User: The target is a helix-turn-helix transcriptional regulator: MQHRNLRAEMAREGITMVDLANFLNVRYATVNEKVNGKYRFYYDEALKIKNRFFPNQSLEYLFANDDSQSNTKESESHDYSAVR

The starting nanobody, numbered sequentially like the target, is: QVQLQESGGGLVQAGGSLRLSCTTSGRTLAVLTMSWFRQAPGEEREFVGAINLVDDTTDYADSVKGRFTISRDNAKNTFYLQMNSLKTEDTAVYYCAAARGQDTRDTEDYDYWGQGTQVTVSS

Backbone model:
């Protein structure tokens, strides 16, 4: 479970996982595991990241999980992965 | 790359005031600490003060507490050192420095440095 959109936006802005670790004041391994979806970001961490580095992107976009929802095509009603 | 340029140095009498500026440019999003250091001839670089860009807290060396104030103007990408009640011991080249980490006084943790501006305090 990866945060694919967060990684894409980090690459666009040149923000590394080390930069996030420094900003959140946590160890690199912790950030790596959270960005790769092994552990969740706390809400306050996610909000700090958005407000500091990606103020024009929504939290929902940045922290969307890397699962089948990125493949949903939408025109019409359709099967969504229900649950969070 | 971050570029730093100091200005505002000069000659001033003891007891006087001077304000230094540091203009920043380049990829500054990952910079989390801005600092001033100073170096007198024959001495090592000495920490003067810093501002944490995450929470705007400031840290000062004991030798300058109460006399020096750090501030910033984000709209101008400029970082300031206001120096009041100057003493001859404050004579040095003053350097602006930037770090990608938070809250450090160690010169080795600073990734980017300006060229320095001379401050000379005469008695």
């Amino acid at each position: 479970m990866q945060h694919r959109n967060l990684r894409a936006e980090m690459a666009r802005e040149g923000i590394t996982m080390v930069d996030l670790a420094n900003f959140l004041n946590v160890r690199y391994a912790t950030v790596n595991e959270k960005v790769n979806g092994k552990y969740r970001f706390y809400y306050d961490e996610a909000l700090k990241i958005k407000n500091r580095f990606f103020p024009n992107q929504s939290l929902e976009y940045l922290f969307a999980n890397d699962d089948s929802q990125s493949n949903t095509k939408e025109s019409e009603s359709h099967d969504y992965s229900a649950v969070r | 790359q971050v570029q730093l340029q100091e200005s505002g140095g000069g000659l001033v009498q003891a007891g006087g005031s001077l304000r230094l500026s540091c203009t920043t440019s380049g990829r500054t999003l990952a910079v989390l600490t801005m600092s001033w250091f100073r170096q007198a001839p024959g001495e090592e670089r000495e920490f003067v003060g810093a501002i944490n860009l995450v929470d705007d807290t400031t840290d000062y060396a004991d030798s300058v507490k109460g006399r020096f104030t750090i501030s910033r103007d984000n709209a101008k990408n400029t970082f300031y050192l206001q120096m009041n009640s100057l003493k001859t011991e404050d004579t040095a080249v003053y350097y602006c420095a930037a770090a990608r980490g938070q809250d450090t006084r160690d010169t080795e943790d600073y990734d980017y440095w300006g060229q320095g501006t001379q401050v000379t305090v005469s008695s």

Reply: Every structure and binding outcome here comes from computation rather than experiment.

User: Is the nanobody predicted to be a worse binder after R100F?

Reply: Yes, it is predicted to bind far worse. In the binder's CDR3, Arg100 forms a salt bridge with target Asp19, and its backbone hydrogen-bonds to target Asn22. With phenylalanine, the complex cannot be placed reliably, plausibly because an uncharged ring cannot pair with the aspartate.

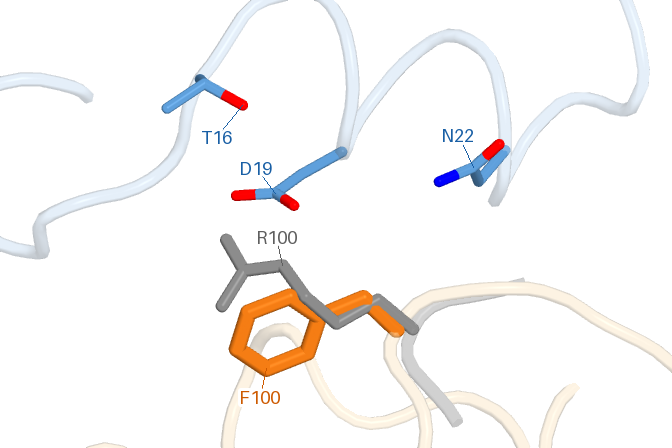
R100F is shown near target Thr16, Asp19 and Asn22, with the old side chain gray, the new one orange and target residues blue. Throughout, dashed lines are the polar contacts of just the one model drawn; the description keeps to bonds found in a majority of the models.

User: Would the starting design bind better or worse after L29R?

Reply: Better, by prediction. Leu29 in CDR1 rests against target Glu13 and hydrogen-bonds through its backbone to target Arg52. Arg29 keeps that bond, adds one to the backbone of target Phe53, and lies against Phe53 and Pro55. Its long chain and polar tip seem to suit this patch. This design becomes the parent for further mutations.

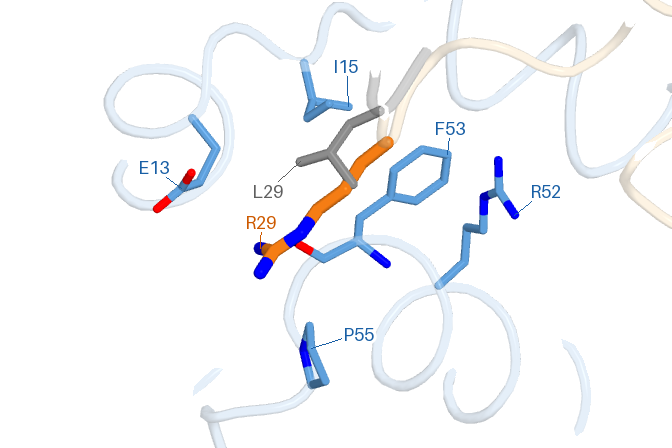
L29R is shown with target Glu13, Arg52, Phe53 and Pro55.

User: Is the effect of A30L with L32T on affinity positive, negative or null?

Reply: Strongly negative, as modelled. In the parent's CDR1, Ala30 sits against target Asp19, and Leu32 against target Asn22 and Phe23. The mutant has no dependable bound arrangement. Added bulk at 30 or lost hydrophobic surface at 32 could be responsible.

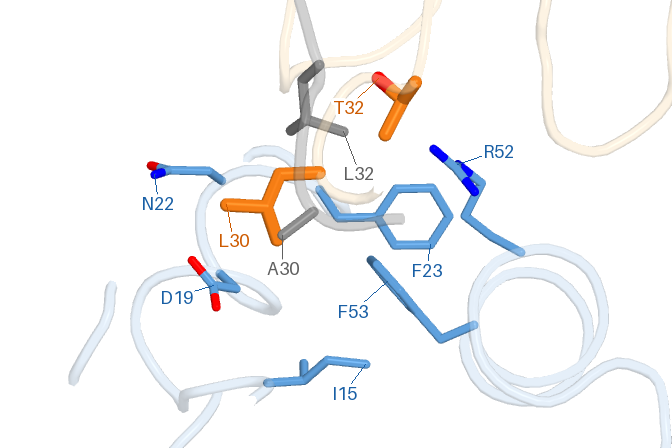
A30L and L32T are shown with target Asp19, Asn22 and Phe23.

User: Is R29K with Q102T likely to strengthen binding?

Reply: No, the pair is predicted to weaken it. Lys29 keeps arginine's hydrogen bonds and its contact with target Phe53, but loses Pro55. In CDR3, Gln102 hydrogen-bonds to the backbones of target Asn22 and Phe23, whereas Thr102 makes no lasting contact. Either replacement may lack the necessary reach.

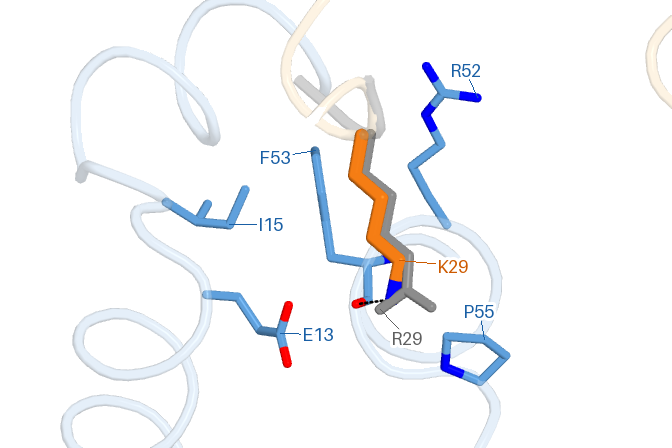
R29K is shown with target Arg52, Phe53 and Pro55.

User: Does A30K make a worse binder than the parent?

Reply: Yes, predicted binding is worse. Like alanine, Lys30 touches target Asp19, and it adds a salt bridge there and a hydrogen bond to the backbone of target Gly14. However, binder Arg100 loses its own bridge to Asp19, suggesting that the two positive groups compete for one partner.

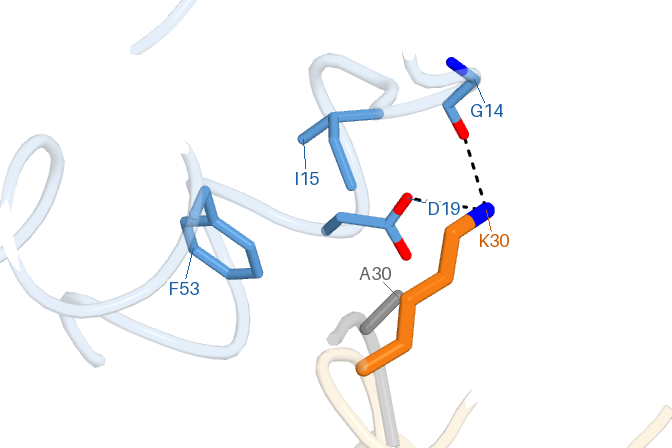
A30K is shown with target Gly14 and Asp19.

User: Would binding be better or worse after A30D?

Reply: Far worse, the prediction says. Binder Ala30 sits against target Asp19, and with aspartate in its place no trustworthy complex emerges. Repulsion between neighboring negative charges is a reasonable explanation.

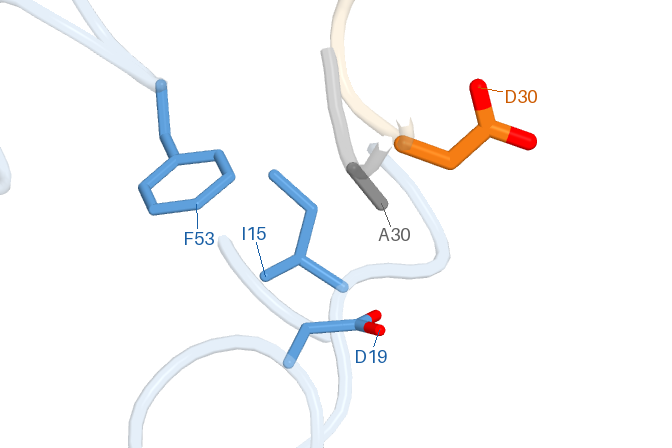
A30D is shown with target Ile15, Asp19 and Phe53.

User: What effect does A30L with R100H have on affinity?

Reply: A negative one, as computed. Leu30 keeps contact with target Asp19 and adds Phe53, while binder Arg27 gains a hydrogen bond to the backbone of target Gly14. But His100 only grazes target Asn22, losing arginine's hydrogen bond there and its salt bridge to Asp19. Those losses may outweigh the gains, though neither mutation is isolated.

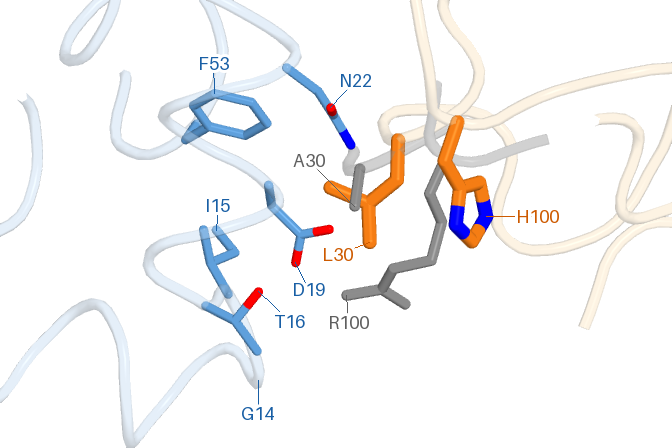
A30L and R100H are shown with target Gly14, Asp19, Asn22 and Phe53.

User: Are R27N and Q102F together likely to strengthen binding?

Reply: No, they are expected to weaken it greatly. In the parent, Arg27 of CDR1 hydrogen-bonds to the target backbone at Glu13, and Gln102 does so at Asn22 and Phe23. The mutant's placement is uncertain. Asparagine is shorter than arginine and a phenyl ring cannot replace glutamine's hydrogen bonds, so both could contribute.

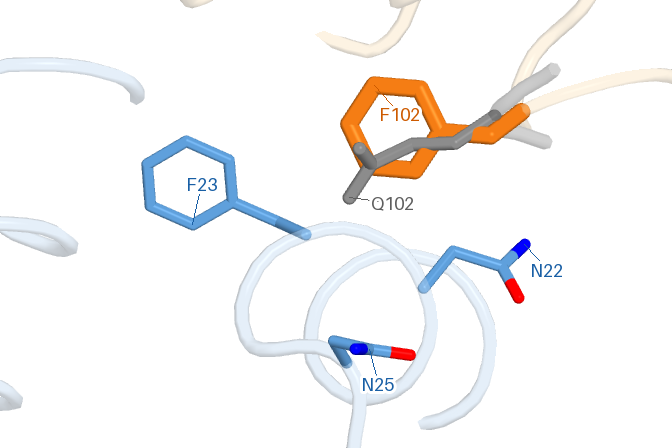
Q102F is shown with target Asn22, Phe23 and Asn25.

User: Is the binder worse than the parent after L32I?

Reply: Yes, it is modelled to bind far worse. Leu32 fits against target Asn22 and Phe23, while the isoleucine design yields no reliable complex. Isoleucine is similarly hydrophobic but branches nearer the backbone, so shape appears to matter here. That also makes L32T a plausible cause of the earlier loss alongside A30L.

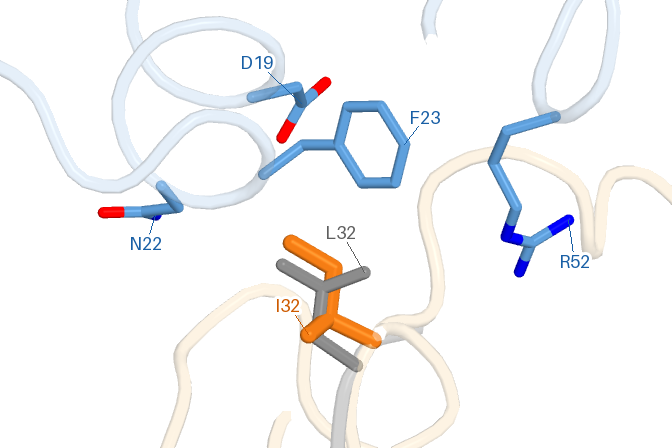
L32I is shown with target Asn22 and Phe23.

User: Would the nanobody bind better or worse after T28E?

Reply: Worse, according to the prediction. Thr28 in CDR1 only brushes target Arg52, and so does Glu28, forming no salt bridge despite its opposite charge. The contacts do not explain this loss.

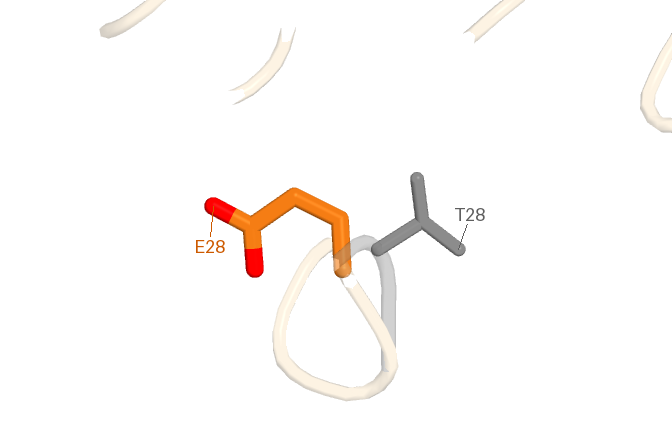
T28E is shown with no target residue close enough to draw.

User: Is the effect of G101L with D111Q positive, negative or null?

Reply: Positive for predicted affinity. In CDR3, Gly101 hardly meets target Asn22, whereas Leu101 settles against it. Neither Asp111 nor Gln111 holds a target contact. Elsewhere, the backbone of binder Leu53 gains a hydrogen bond to target Arg52. The added packing may help, but the charge change at 111 could also matter. Both mutations join L29R in the parent.

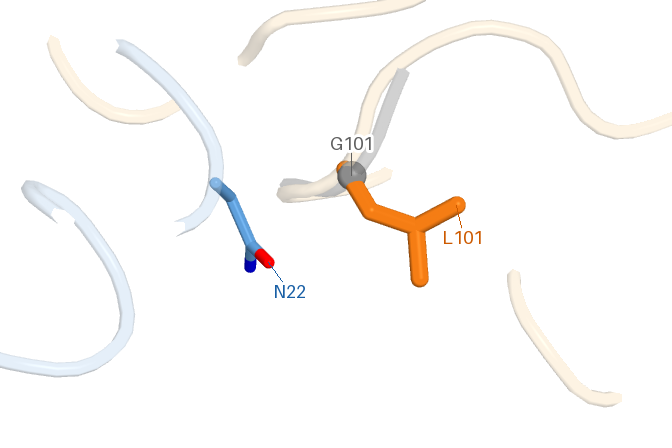
G101L is shown with target Asn22.

User: Is L32Q likely to strengthen binding?

Reply: No, a large weakening is predicted. Gln32 still meets target Phe23 but loses leucine's contact with Asn22. Binder Arg29 also loses its hydrogen bonds to target Arg52 and Phe53, and binder Ala30 comes off target Asp19. A polar residue here seems to unsettle the neighboring stretch of CDR1.

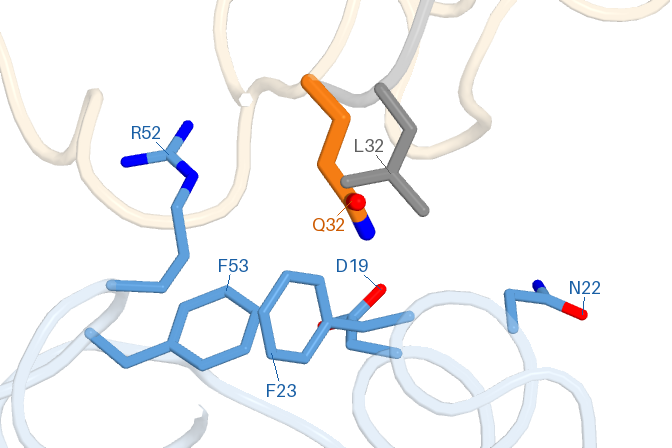
L32Q is shown with target Asp19, Asn22, Phe23, Arg52 and Phe53.

User: Does the design with R27N and L101H bind worse than the parent?

Reply: Yes, its computed binding is worse. In this parent, Arg27 hydrogen-bonds to the backbone of target Arg12 and leans on Glu13, while Asn27 only bonds to the Glu13 backbone. His101 scarcely reaches target Asn22, where leucine packs. Binder Arg29 also loses target Pro55, and binder Leu53 its bond to target Arg52. Looser packing at either mutated site could be the cause.

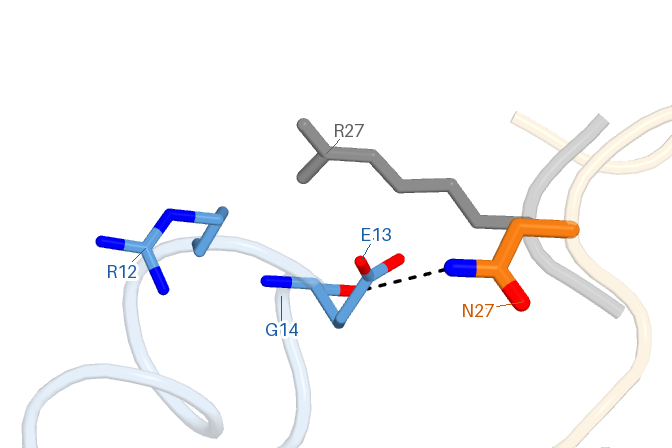
R27N is shown with target Arg12, Glu13 and Gly14.

User: Would binding be better or worse after R29I?

Reply: Worse, as modelled. Ile29 keeps the backbone bond to target Arg52 and lies against Ile15 and Phe53, but lacks arginine's Pro55 contact and hydrogen bond to Phe53. Binder Arg27 and Leu53 also lose their respective bonds to target Arg12 and Arg52. Hydrophobic contact apparently cannot replace arginine's reach and polar tip.

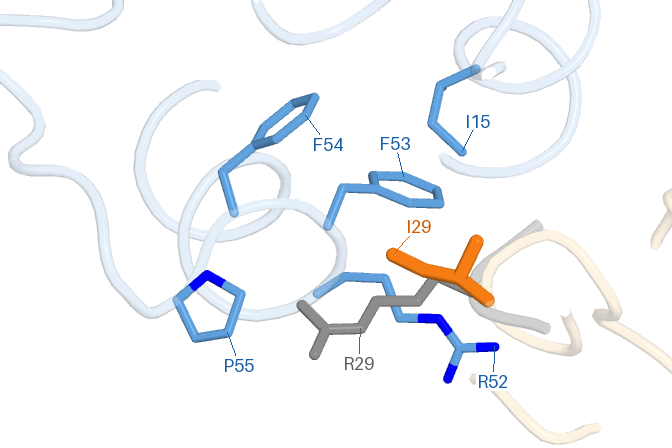
R29I is shown with target Ile15, Arg52, Phe53 and Pro55.

User: Is the effect of R29F with R100K positive, negative or null?

Reply: Strongly negative for predicted affinity. Phe29 makes the same contacts as Ile29, with the same losses elsewhere. Lys100 retains the salt bridge to target Asp19 and the bond to Asn22, but lacks the hydrogen bond that this parent's Arg100 makes to the backbone of target Gly14. Keeping the charge at 100 does not rescue this pair, and each mutation's share is unknown.

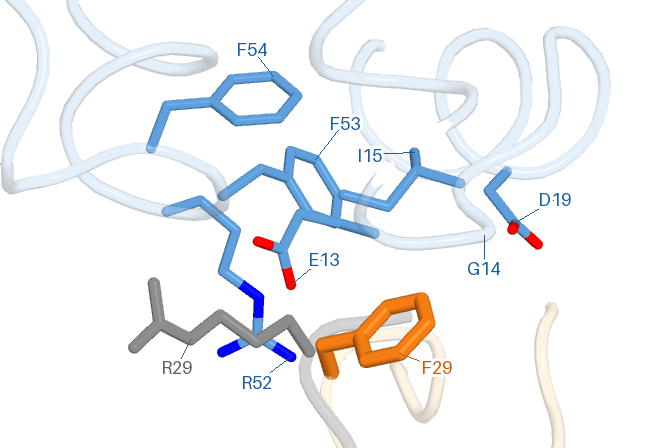
R29F is shown with target Ile15, Arg52 and Phe53.

User: Is V54M likely to strengthen binding?

Reply: No, it is predicted to weaken it sharply. In CDR2, both Val54 and Met54 touch target Phe23, but neighboring binder Leu53 loses its backbone bond to target Arg52. The longer side chain may displace the loop, although the contacts hardly explain so large a drop.

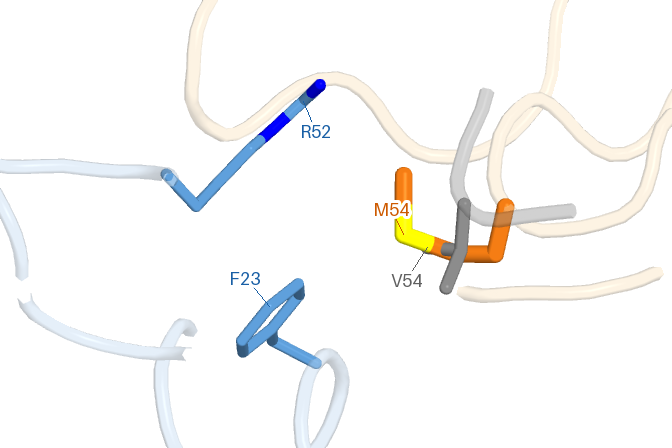
V54M is shown with target Phe23 and Arg52.

User: Is the nanobody a worse binder than the parent after L53D?

Reply: No, it is predicted to bind better. Leu53 in CDR2 engages target Arg52 through a backbone hydrogen bond, whereas Asp53 forms a salt bridge with it. Giving that positive side chain a negative partner probably accounts for the gain. L53D is carried into the parent.

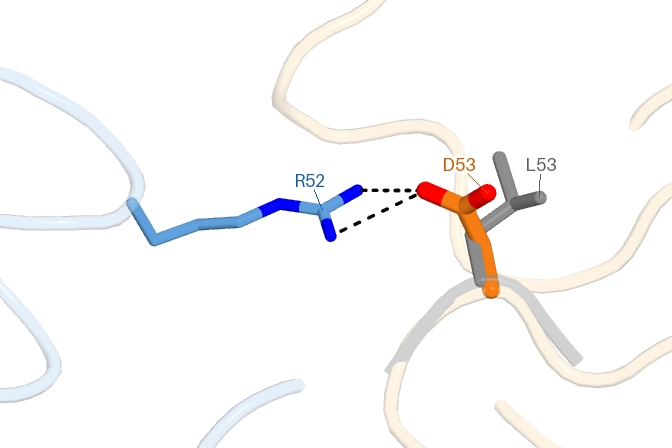
L53D is shown with target Arg52.

User: Would it bind better or worse after Q102L?

Reply: Far worse, by prediction. Binder Gln102 hydrogen-bonds to the backbones of target Asn22 and Phe23, while Leu102 merely skims them. This single mutation suggests that the amide is what counts, consistent with the paired designs carrying threonine or phenylalanine here.

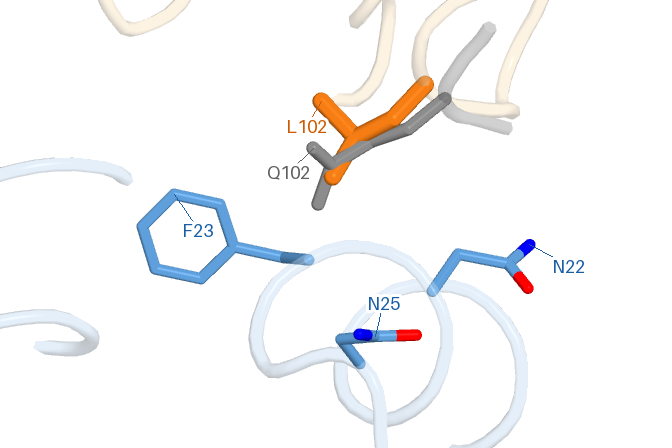
Q102L is shown with target Asn22, Phe23 and Asn25.

User: With Asp53 now in the parent, what effect does L32Q have on affinity?

Reply: A strongly negative one again, as computed. Gln32 keeps target Phe23 and gains a hydrogen bond to the Asp19 backbone, but loses Asn22. Binder Arg100 gains a bond to target Gly14, while binder Arg27 loses its bond to target Glu13 and binder Ala30 leaves Asp19. The new polar contacts apparently do not make up for leucine's fit.

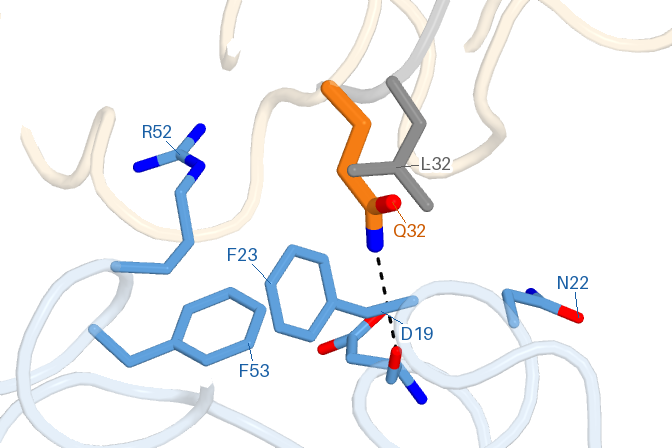
L32Q is shown with target Asp19, Asn22 and Phe23.

User: Which design is best overall?

Reply: The one carrying L29R, L53D, G101L and D111Q. It is predicted to bind far better than the start, with moderate confidence in its modelled interface.

Its sequence is: QVQLQESGGGLVQAGGSLRLSCTTSGRTRAVLTMSWFRQAPGEEREFVGAINDVDDTTDYADSVKGRFTISRDNAKNTFYLQMNSLKTEDTAVYYCAAARLQDTRDTEDYQYWGQGTQVTVSS

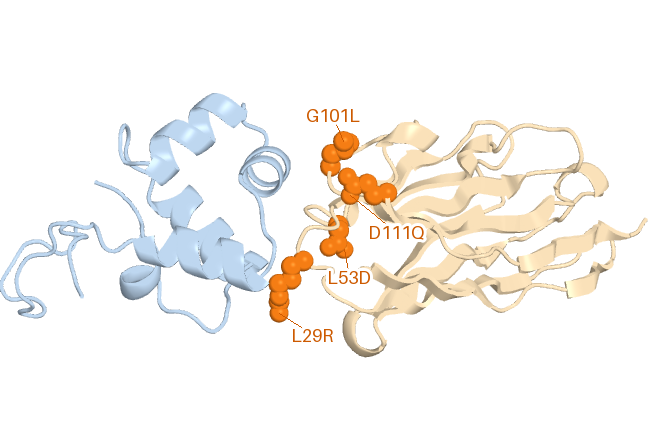
The final complex is shown with the target pale blue, the binder pale orange and the side chains that differ from the start as orange spheres.

User: What does this target want from a binder?

Reply: The predictions favor complementary charges at two sites: binder Arg100 for target Asp19, and binder Asp53 for target Arg52. Around target Asn22 and Phe23, they favor closely fitted hydrophobic side chains, Leu32 and Val54, with the amide of Gln102 bonding to the target backbone. Binder Leu101 adds packing there, though its benefit is seen only together with Gln111.

In CDR1, they favor a long, hydrogen-bonding arginine at 29 beside target Phe53 and Pro55, and a small, neutral alanine at 30. Binder Arg27 engages target Glu13, while the backbones of binder Arg29 and Val31 hold target Arg52.

They argue against either charge at binder position 30, glutamate at 28, purely hydrophobic residues at 29 or 102, polar or beta-branched replacements at 32, methionine at 54, and giving up the positive charge at 100. An added contact tends not to pay when it displaces ones the binder already makes.